Side-chain swaps in a minibinder against a Flavobacterium Roadblock/LAMTOR2 domain protein

Target sequence: MDLNQLEKTGLEAALVFDKNGDVVDSLNIENSINIAAMSNVIFTMCKEMLEDMKFNDLKQIVLKTDSGLLVGNKLSDDLFLITTTNDISKLGLLLKVIDNLVLKL

Starting binder, 79 residues: DNENVKILKKILKILKKLDKSDDPENKKIFIEILKILKKMKEENTKSGETLAKNSTDEIFQIAITFLIFAVKRRIKKLQ

The two are predicted to dock like this:
């Protein structure tokens, strides 16, 4: 995915960060620097826990809260995508948009 | 808020650096990290004076919780 093309993806709110937790590109996400850093922590610790349980490489996380959804996707060893919505009923739609985006590489 | 995120980033770097070390002296480091994380979690949970949750606070609590869990597992593996 091109780092400067998030606005053309059809996503309403999205963030790309690298393996160090640094923001690469952002669309409509407040506090993107903090969210990238915290999301990097979550991905890294979940990956460590899953490896201890002998599961394969972590590809996706879904965080469902009363306030909304955060879906994280590993795009490559170096790039991660965060997408969000305030409407928790849109999980299926959000996942379909993400799948289409990832297929286009 | 930004200062807490900086602390979490530093802790993550330390944990990544020590990931493949089996030095039993690392246990002291992990115990100190655990104390820091528990204090941060407690302080941020009890600052409900704002009365409203926001998504940044929710993500922060999740990140701290995973870090605490990971550090506890590392301490247990060194016993």
């Amino acid at each position: 995915m091109d780092l400067n093309q998030l606005e053309k993806t059809g996503l309403e709110a999205a963030l790309v960060f690298d393996k160090n937790g640094d923001v690469v590109d952002s669309l409509n996400i407040e506090n993107s620097i903090n969210i990238a850093a915290m999301s990097n922590v979550i991905f890294t610790m979940c990956k460590e826990m899953l490896e201890d349980m002998k599961f394969n490489d972590l590809k996706q996380i879904v965080l469902k809260t009363d306030s909304g959804l955060l879906v994280g996707n590993k795009l490559s060893d170096d790039l991660f995508l965060i997408t969000t919505t305030n409407d928790i009923s849109k999980l299926g739609l959000l996942l379909k948009v993400i799948d289409n985006l990832v297929l286009k590489l | 808020d930004n200062e807490n995120v900086k602390i979490l980033k530093k802790i993550l770097k330390i944990l990544k650096k020590l990931d493949k070390s089996d030095d039993p002296e690392n246990k002291k480091i992990f115990i100190e990290i655990l104390k820091i994380l528990k204090k941060m979690k407690e302080e941020n949970t009890k600052s409900g004076e704002t009365l409203a949750k926001n998504s940044t606070d929710e993500i922060f609590q999740i990140a701290i919780t995973f870090l605490i869990f990971a550090v506890k597992r590392r301490i247990k593996k060194l016993q």

The site on this Roadblock/LAMTOR2 domain was a helical face carrying Met38, Val41, Ile42, Met45 and Met49, with acidic Glu48 and Asp52 at one end and strands and loops around Leu63, Thr65 and Ser67 at the other. The binder covered it with helices 1 and 3. All structures and binding outcomes here were computed, and none was measured. Each mutant was made from the running best binder and compared with it.

Leu8Lys, in helix 1, was predicted to bind far more weakly. The leucine had only grazed target Val41, and the mutant had no reliable docked model. Such light contact hardly explained the loss, though a charge here may have disturbed the binder's own packing.

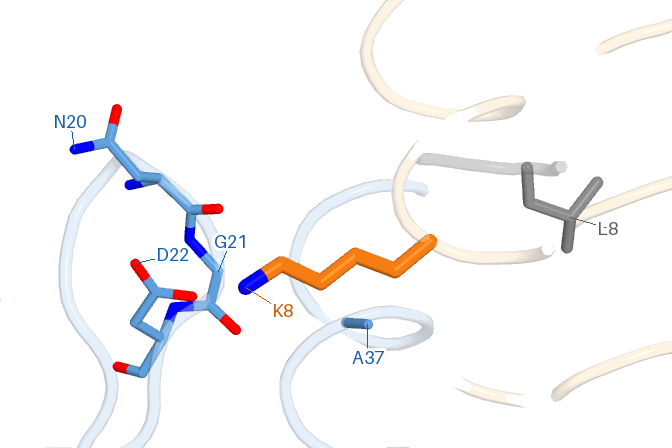
Leu8Lys overlaid on the earlier pose near target Asp22 and Ala37, with the old side chain gray, the new one orange and target residues blue. In every panel, a dashed line is a polar contact in that particular model; the discussion ignores those that don't recur across predictions.

With Lys77Gln, late in helix 3, computed binding went down sharply. The lysine had formed a salt bridge with target Asp52, which neutral glutamine cannot do, and the mutant could not be placed with confidence. The lost charge was a plausible cause, although later designs managed without a steady bridge from this residue.

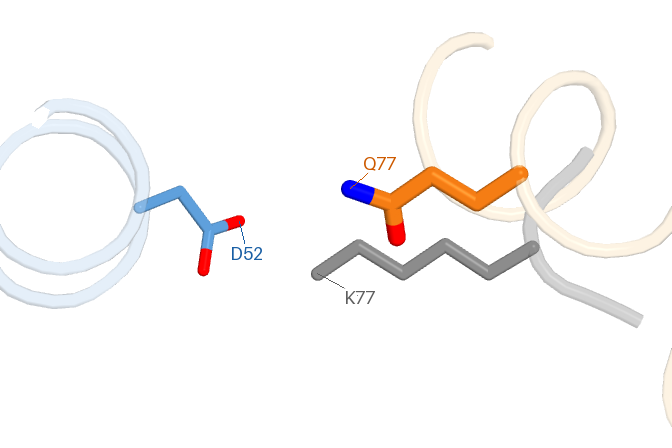
Lys77Gln beside target Asp52.

Thr56His and Phe69Trp, made together in helix 3, raised predicted affinity. Thr56 had hydrogen-bonded to target Asn31, whereas histidine lay against Asn31 and Met38 and hydrogen-bonded to Asn34. Tryptophan kept the phenylalanine's contact with target Met49 and also reached Glu48, which gained a salt bridge from binder Arg73. Helix 1 lost some packing on target Asn40 and Thr44. Either larger ring could have supplied the gain, and both were carried into the running best.

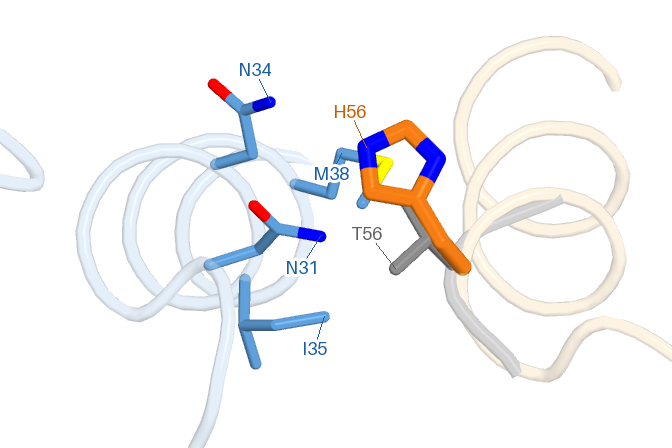
Thr56His among target Asn31, Asn34, Ile35 and Met38.

Trp69Tyr ranked worse. Tryptophan had rested on target Glu48 and Met49, but tyrosine held no consistent contact, and the bridge from binder Arg73 to Glu48 disappeared. Being aromatic was evidently not enough here.

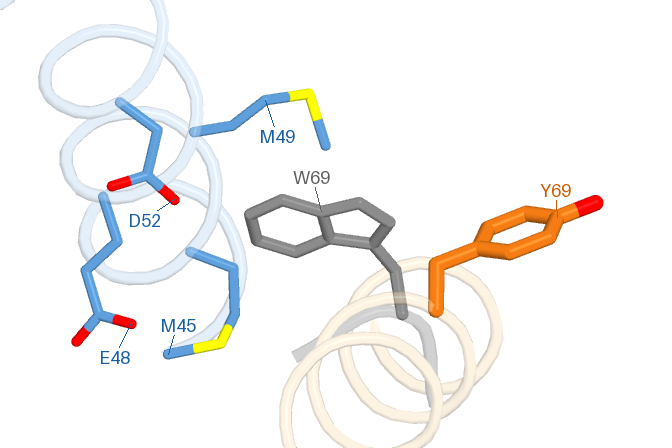
Trp69Tyr near target Met45, Glu48, Met49 and Asp52.

Predicted affinity was lower with Arg74Lys. Lysine preserved the salt bridge to target Glu48, but binder Trp69 no longer lay against that glutamate. Arginine's longer reach and broader charged group may have held Glu48 in a more useful position.

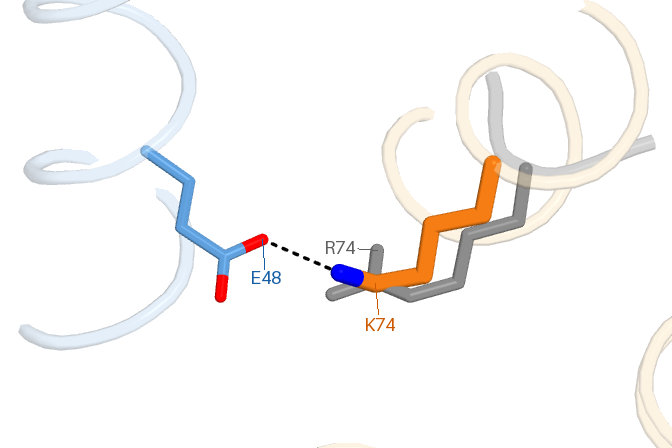
Arg74Lys beside target Glu48.

Ala63Phe, in the middle of helix 3, ranked far worse. The alanine's methyl group had nestled among target Met38, Val41 and Ile42, and no convincing complex emerged with phenylalanine. The ring suited the hydrophobic surroundings chemically but was probably too big for the space.

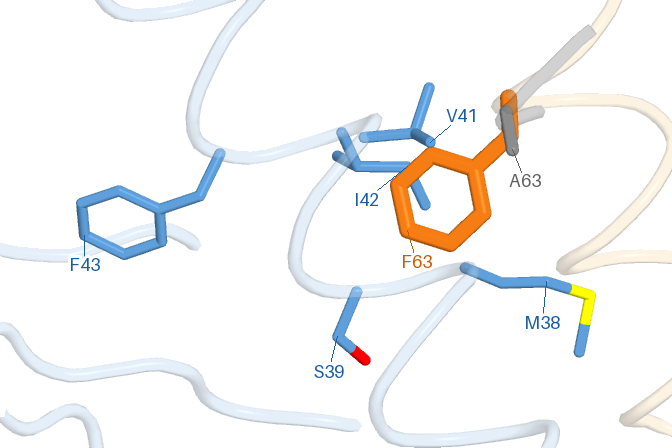
Ala63Phe superimposed on the earlier pose, by target Met38, Val41 and Ile42.

Ala63Lys was also predicted to bind far more weakly, again without a dependable pose. It put a long, charged side chain where the methyl had fitted. Both replacements added bulk, which suggested that size was the limit here, with a buried charge a possible extra cost.

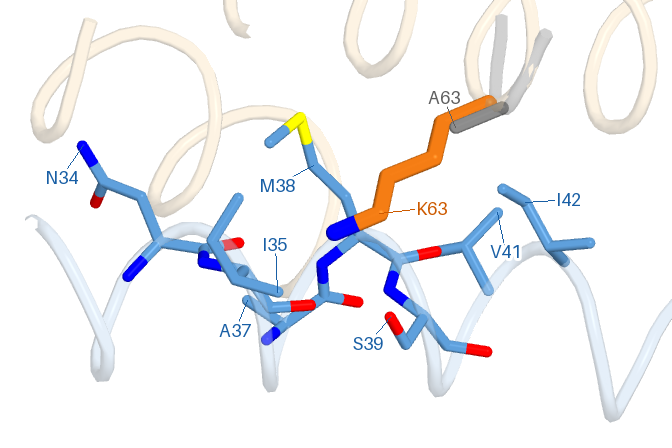
Ala63Lys laid onto the earlier pose, near target Met38, Val41 and Ile42.

Trp69Ile left computed binding about the same. Like tyrosine, isoleucine lost the contacts with target Glu48 and Met49, and the binder's Arg73 let go of Glu48. Here, though, binder Lys77 bridged to target Asp52, which may have compensated. The tryptophan's contacts were therefore not indispensable, but a tie did not change the running best.

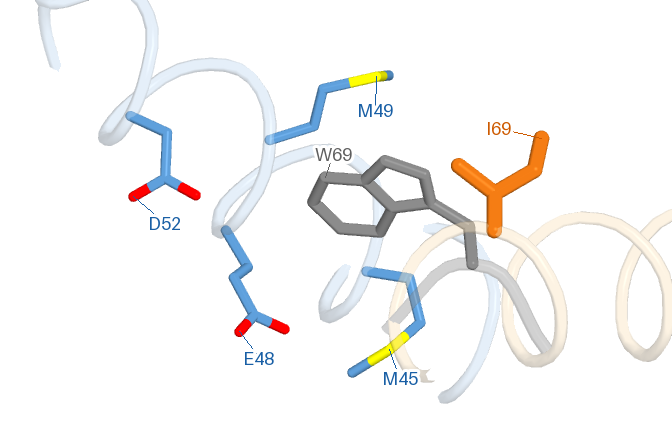
Trp69Ile near target Met45, Glu48 and Met49.

Ser55Leu, at the start of helix 3, was predicted to bind more tightly. Serine had only brushed target Ser67, while leucine reached Gly68 and Thr84 on the strands, and binder Ile59 picked up target Leu63. The larger nonpolar side chain seemed to extend the packing onto surface that serine left uncovered. This mutant became the running best.

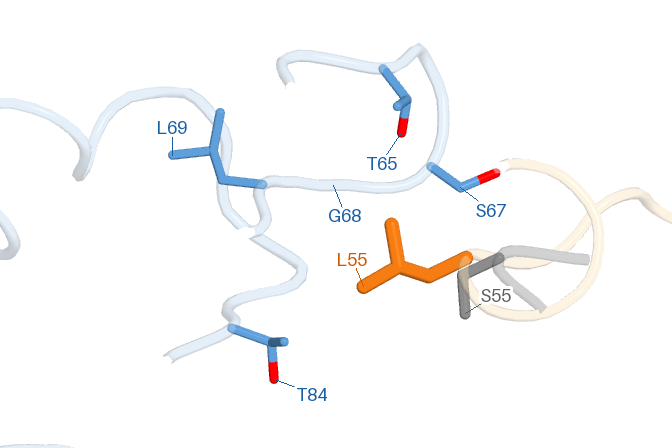
Ser55Leu near target Ser67, Gly68 and Thr84.

Asn2His made no real difference to predicted affinity. Histidine turned a glancing contact with target Asn34 into a hydrogen bond. At the tip of helix 1, such a bond may have been worth little more than the bonds to water it replaced.

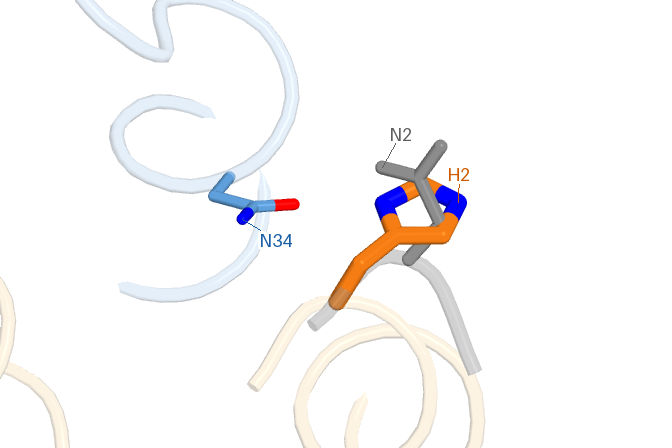
Asn2His beside target Asn34.

Computed binding went down when Leu55Thr and Ile59Val were combined. Threonine gave up target Gly68 and Thr84 and only skimmed Ser67 and Asn86. Valine kept target Met38 but fell short of Leu63 and Leu70. Both shorter side chains withdrew from the strands, so the loss could not be pinned on either alone.

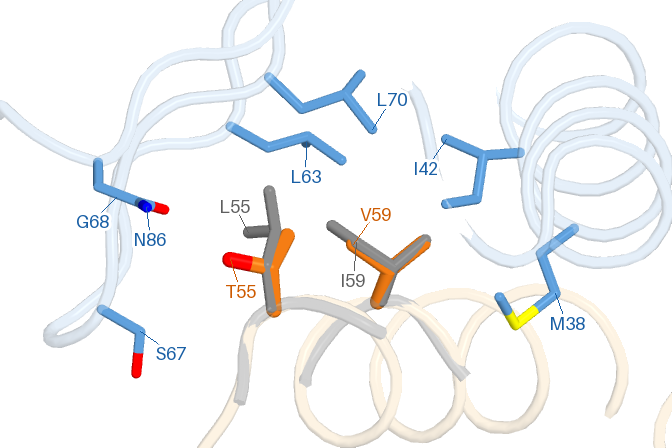
Leu55Thr and Ile59Val near target Met38, Leu63, Gly68 and Leu70.

Asn2Lys ranked about level with the running best. Lysine made only the same faint contact with target Asn34 as asparagine had. Together with the histidine result, this suggested a tolerant position at the rim.

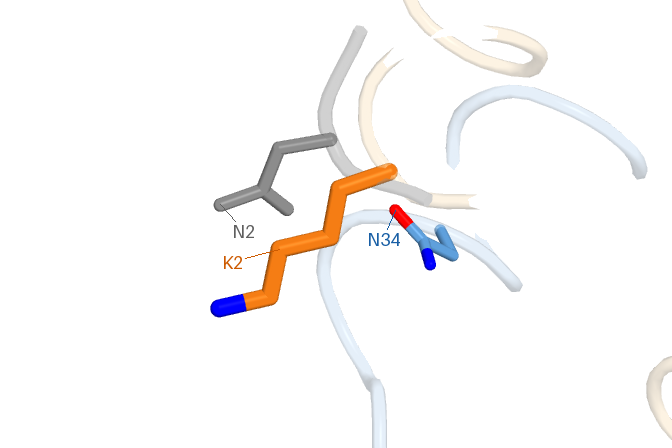
Asn2Lys next to target Asn34.

With Ala70Ser, in helix 3, predicted affinity held steady. Serine kept the alanine's packing on target Met45 and added a hydrogen bond to Glu48. Binder Leu67 gained target Met45, but binder Ala63 lost Val41 and binder Asp19 came close to the like-charged Glu48, so gains and losses may have cancelled.

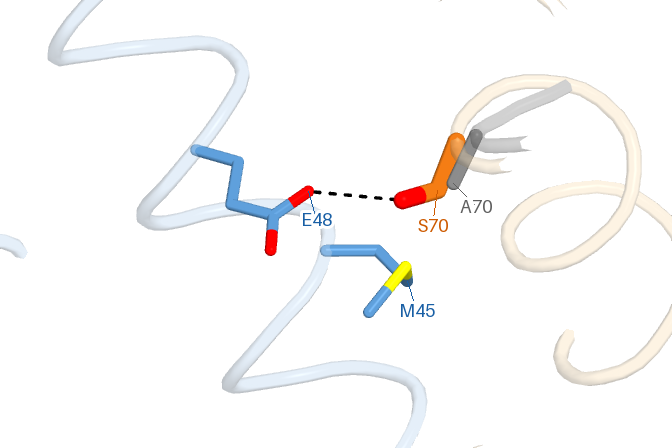
Ala70Ser by target Met45 and Glu48.

Leu67Asn also left computed binding essentially unchanged. Asparagine sat against target Val41 as leucine had. A polar group on a hydrophobic surface often costs something, and the return of the bridge from binder Lys77 to target Asp52 may have offset that.

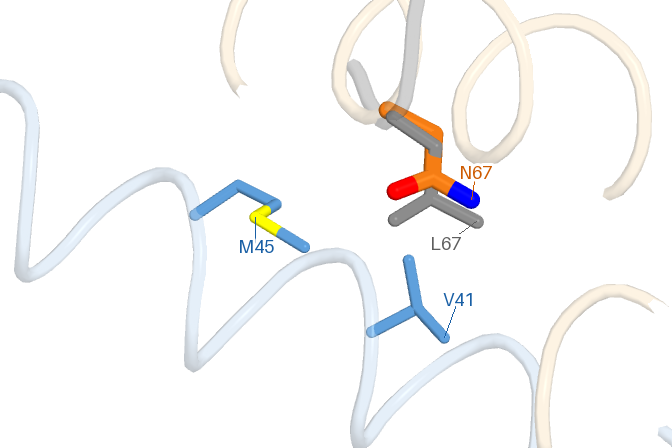
Leu67Asn near target Val41 and Met45.

The pair Leu18Ile and Ile59Leu ranked about the same. Neither residue at binder position 18, in helix 1, held a lasting target contact. Leu59 kept target Met38 and Leu70 and traded Leu63 for Ile35 and Ile42, while binder Leu55 slipped off Gly68. A differently branched hydrophobe of equal size appeared to serve about as well.

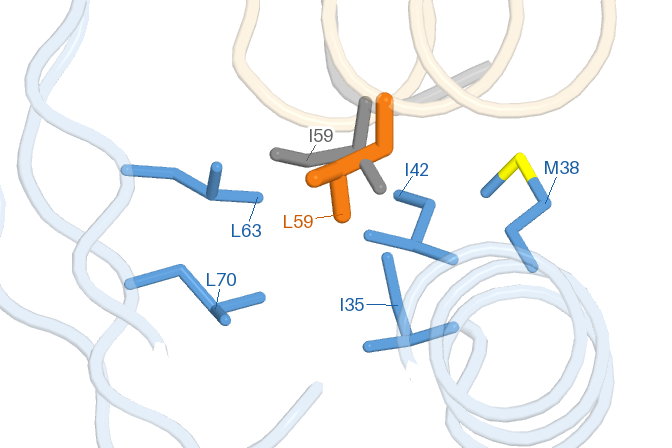
Ile59Leu among target Ile35, Met38, Ile42, Leu63 and Leu70.

His56Asp was predicted to bind about as tightly as the running best. Histidine had spread over target Asn31, Asn34, Ile35 and Met38, with a hydrogen bond to Asn34. Aspartate touched Ile35 and hydrogen-bonded to Asn31 instead, so a ring did not seem essential at this polar edge. Histidine stayed in place.

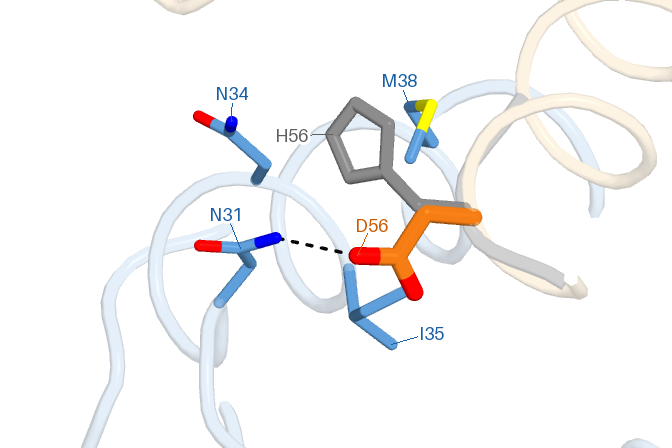
His56Asp near target Asn31, Asn34, Ile35 and Met38.

Ala70Gly raised predicted affinity by a large margin. Alanine had pressed on target Met45, whereas glycine scarcely met it. Binder Leu67 now packed on Met45 and binder Leu12 on target Asn40, although binder Asp19 drew near Glu48. Glycine usually destabilizes a helix, but removing the side chain may have let this one settle better over the methionine, which serine would not have allowed. The swap joined the running best.

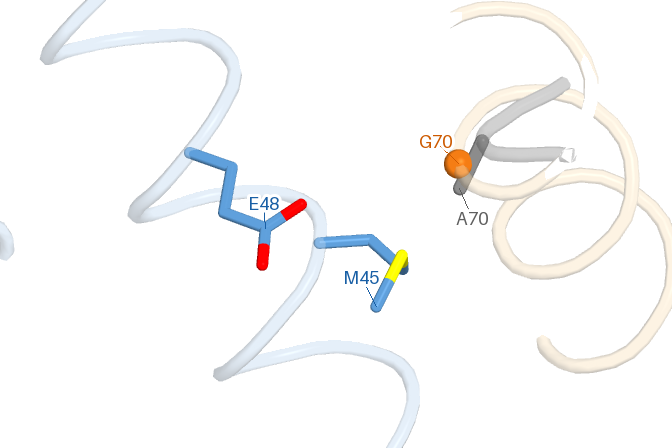
Ala70Gly beside target Met45 and Glu48.

Together, His56Asp and Trp69Phe ranked worse. Aspartate replaced the histidine's wider contacts with a hydrogen bond to target Asn31. Tryptophan had by now covered target Met45, Glu48 and Met49, and phenylalanine stayed on none of them. The bridge from binder Lys9 to target Asp22 also went. The earlier tie for His56Asp pointed toward position 69, but that test predated Gly70 and could not settle the cause.

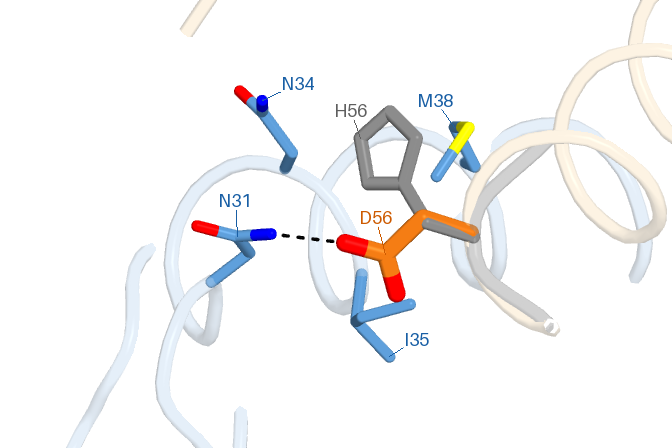
His56Asp by target Asn31, Asn34 and Met38.

Ile59Asp was predicted to bind more weakly. Aspartate kept target Met38 but lost Leu63 and Leu70, and a new backbone hydrogen bond between binder Lys53 and target Ser67 did not make up for it. A short, charged side chain was probably a poor match for this nonpolar patch.

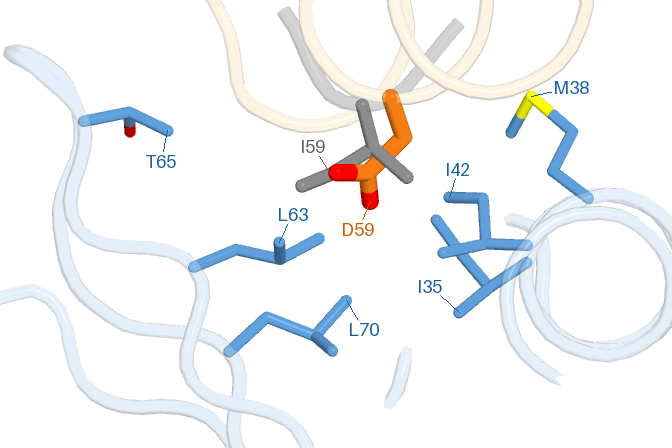
Ile59Asp among target Met38, Leu63 and Leu70.

The best design overall was the Ala70Gly mutant, which also carried Ser55Leu, Thr56His and Phe69Trp. It ranked far better than the start and had a confidently modelled interface.

Final binder: DNENVKILKKILKILKKLDKSDDPENKKIFIEILKILKKMKEENTKSGETLAKNLHDEIFQIAITFLIWGVKRRIKKLQ

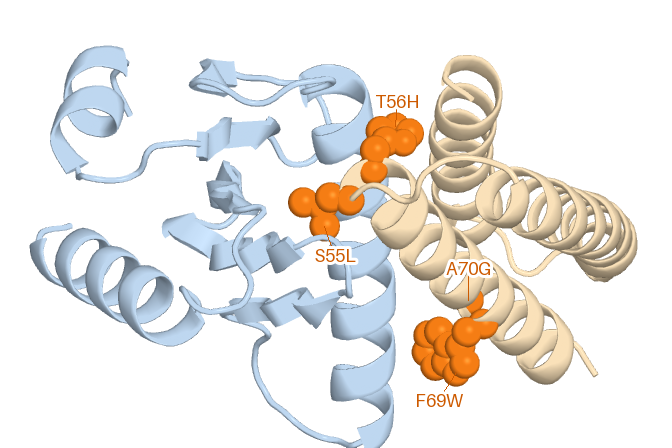
The final complex, with the target pale blue, the binder pale orange and side chains that differ from the start as orange spheres.

The predictions favored a closely fitted helix 3 along the target's stripe from Met38 to Met49. Binder Phe60, Ile62 and Phe66 supplied hydrophobic packing there, though they were never varied. Small residues did best at two binder positions, alanine at 63 and glycine at 70. Toward the target's strands, the models preferred leucine at binder position 55 and isoleucine or leucine at 59, beside the hydrogen bonds from binder Glu58 to target Thr65 and Ser67.

At the target's acidic end, the predictions favored positive charge, with binder Arg73 bridging Glu48 and Asp52, arginine over lysine at 74, and lysine over glutamine at 77. Tryptophan was the best-supported choice at binder position 69, although isoleucine tied with it before Gly70 arrived. Helix 1 added Val5, Lys9 and Leu12 along the flank, while binder positions 2, 56 and 67 tolerated the single swaps tried. On these predictions, the things to avoid in the binder were bulk at 63, charge at 8 or 59, shortening 55 and 59 together, and tyrosine at 69.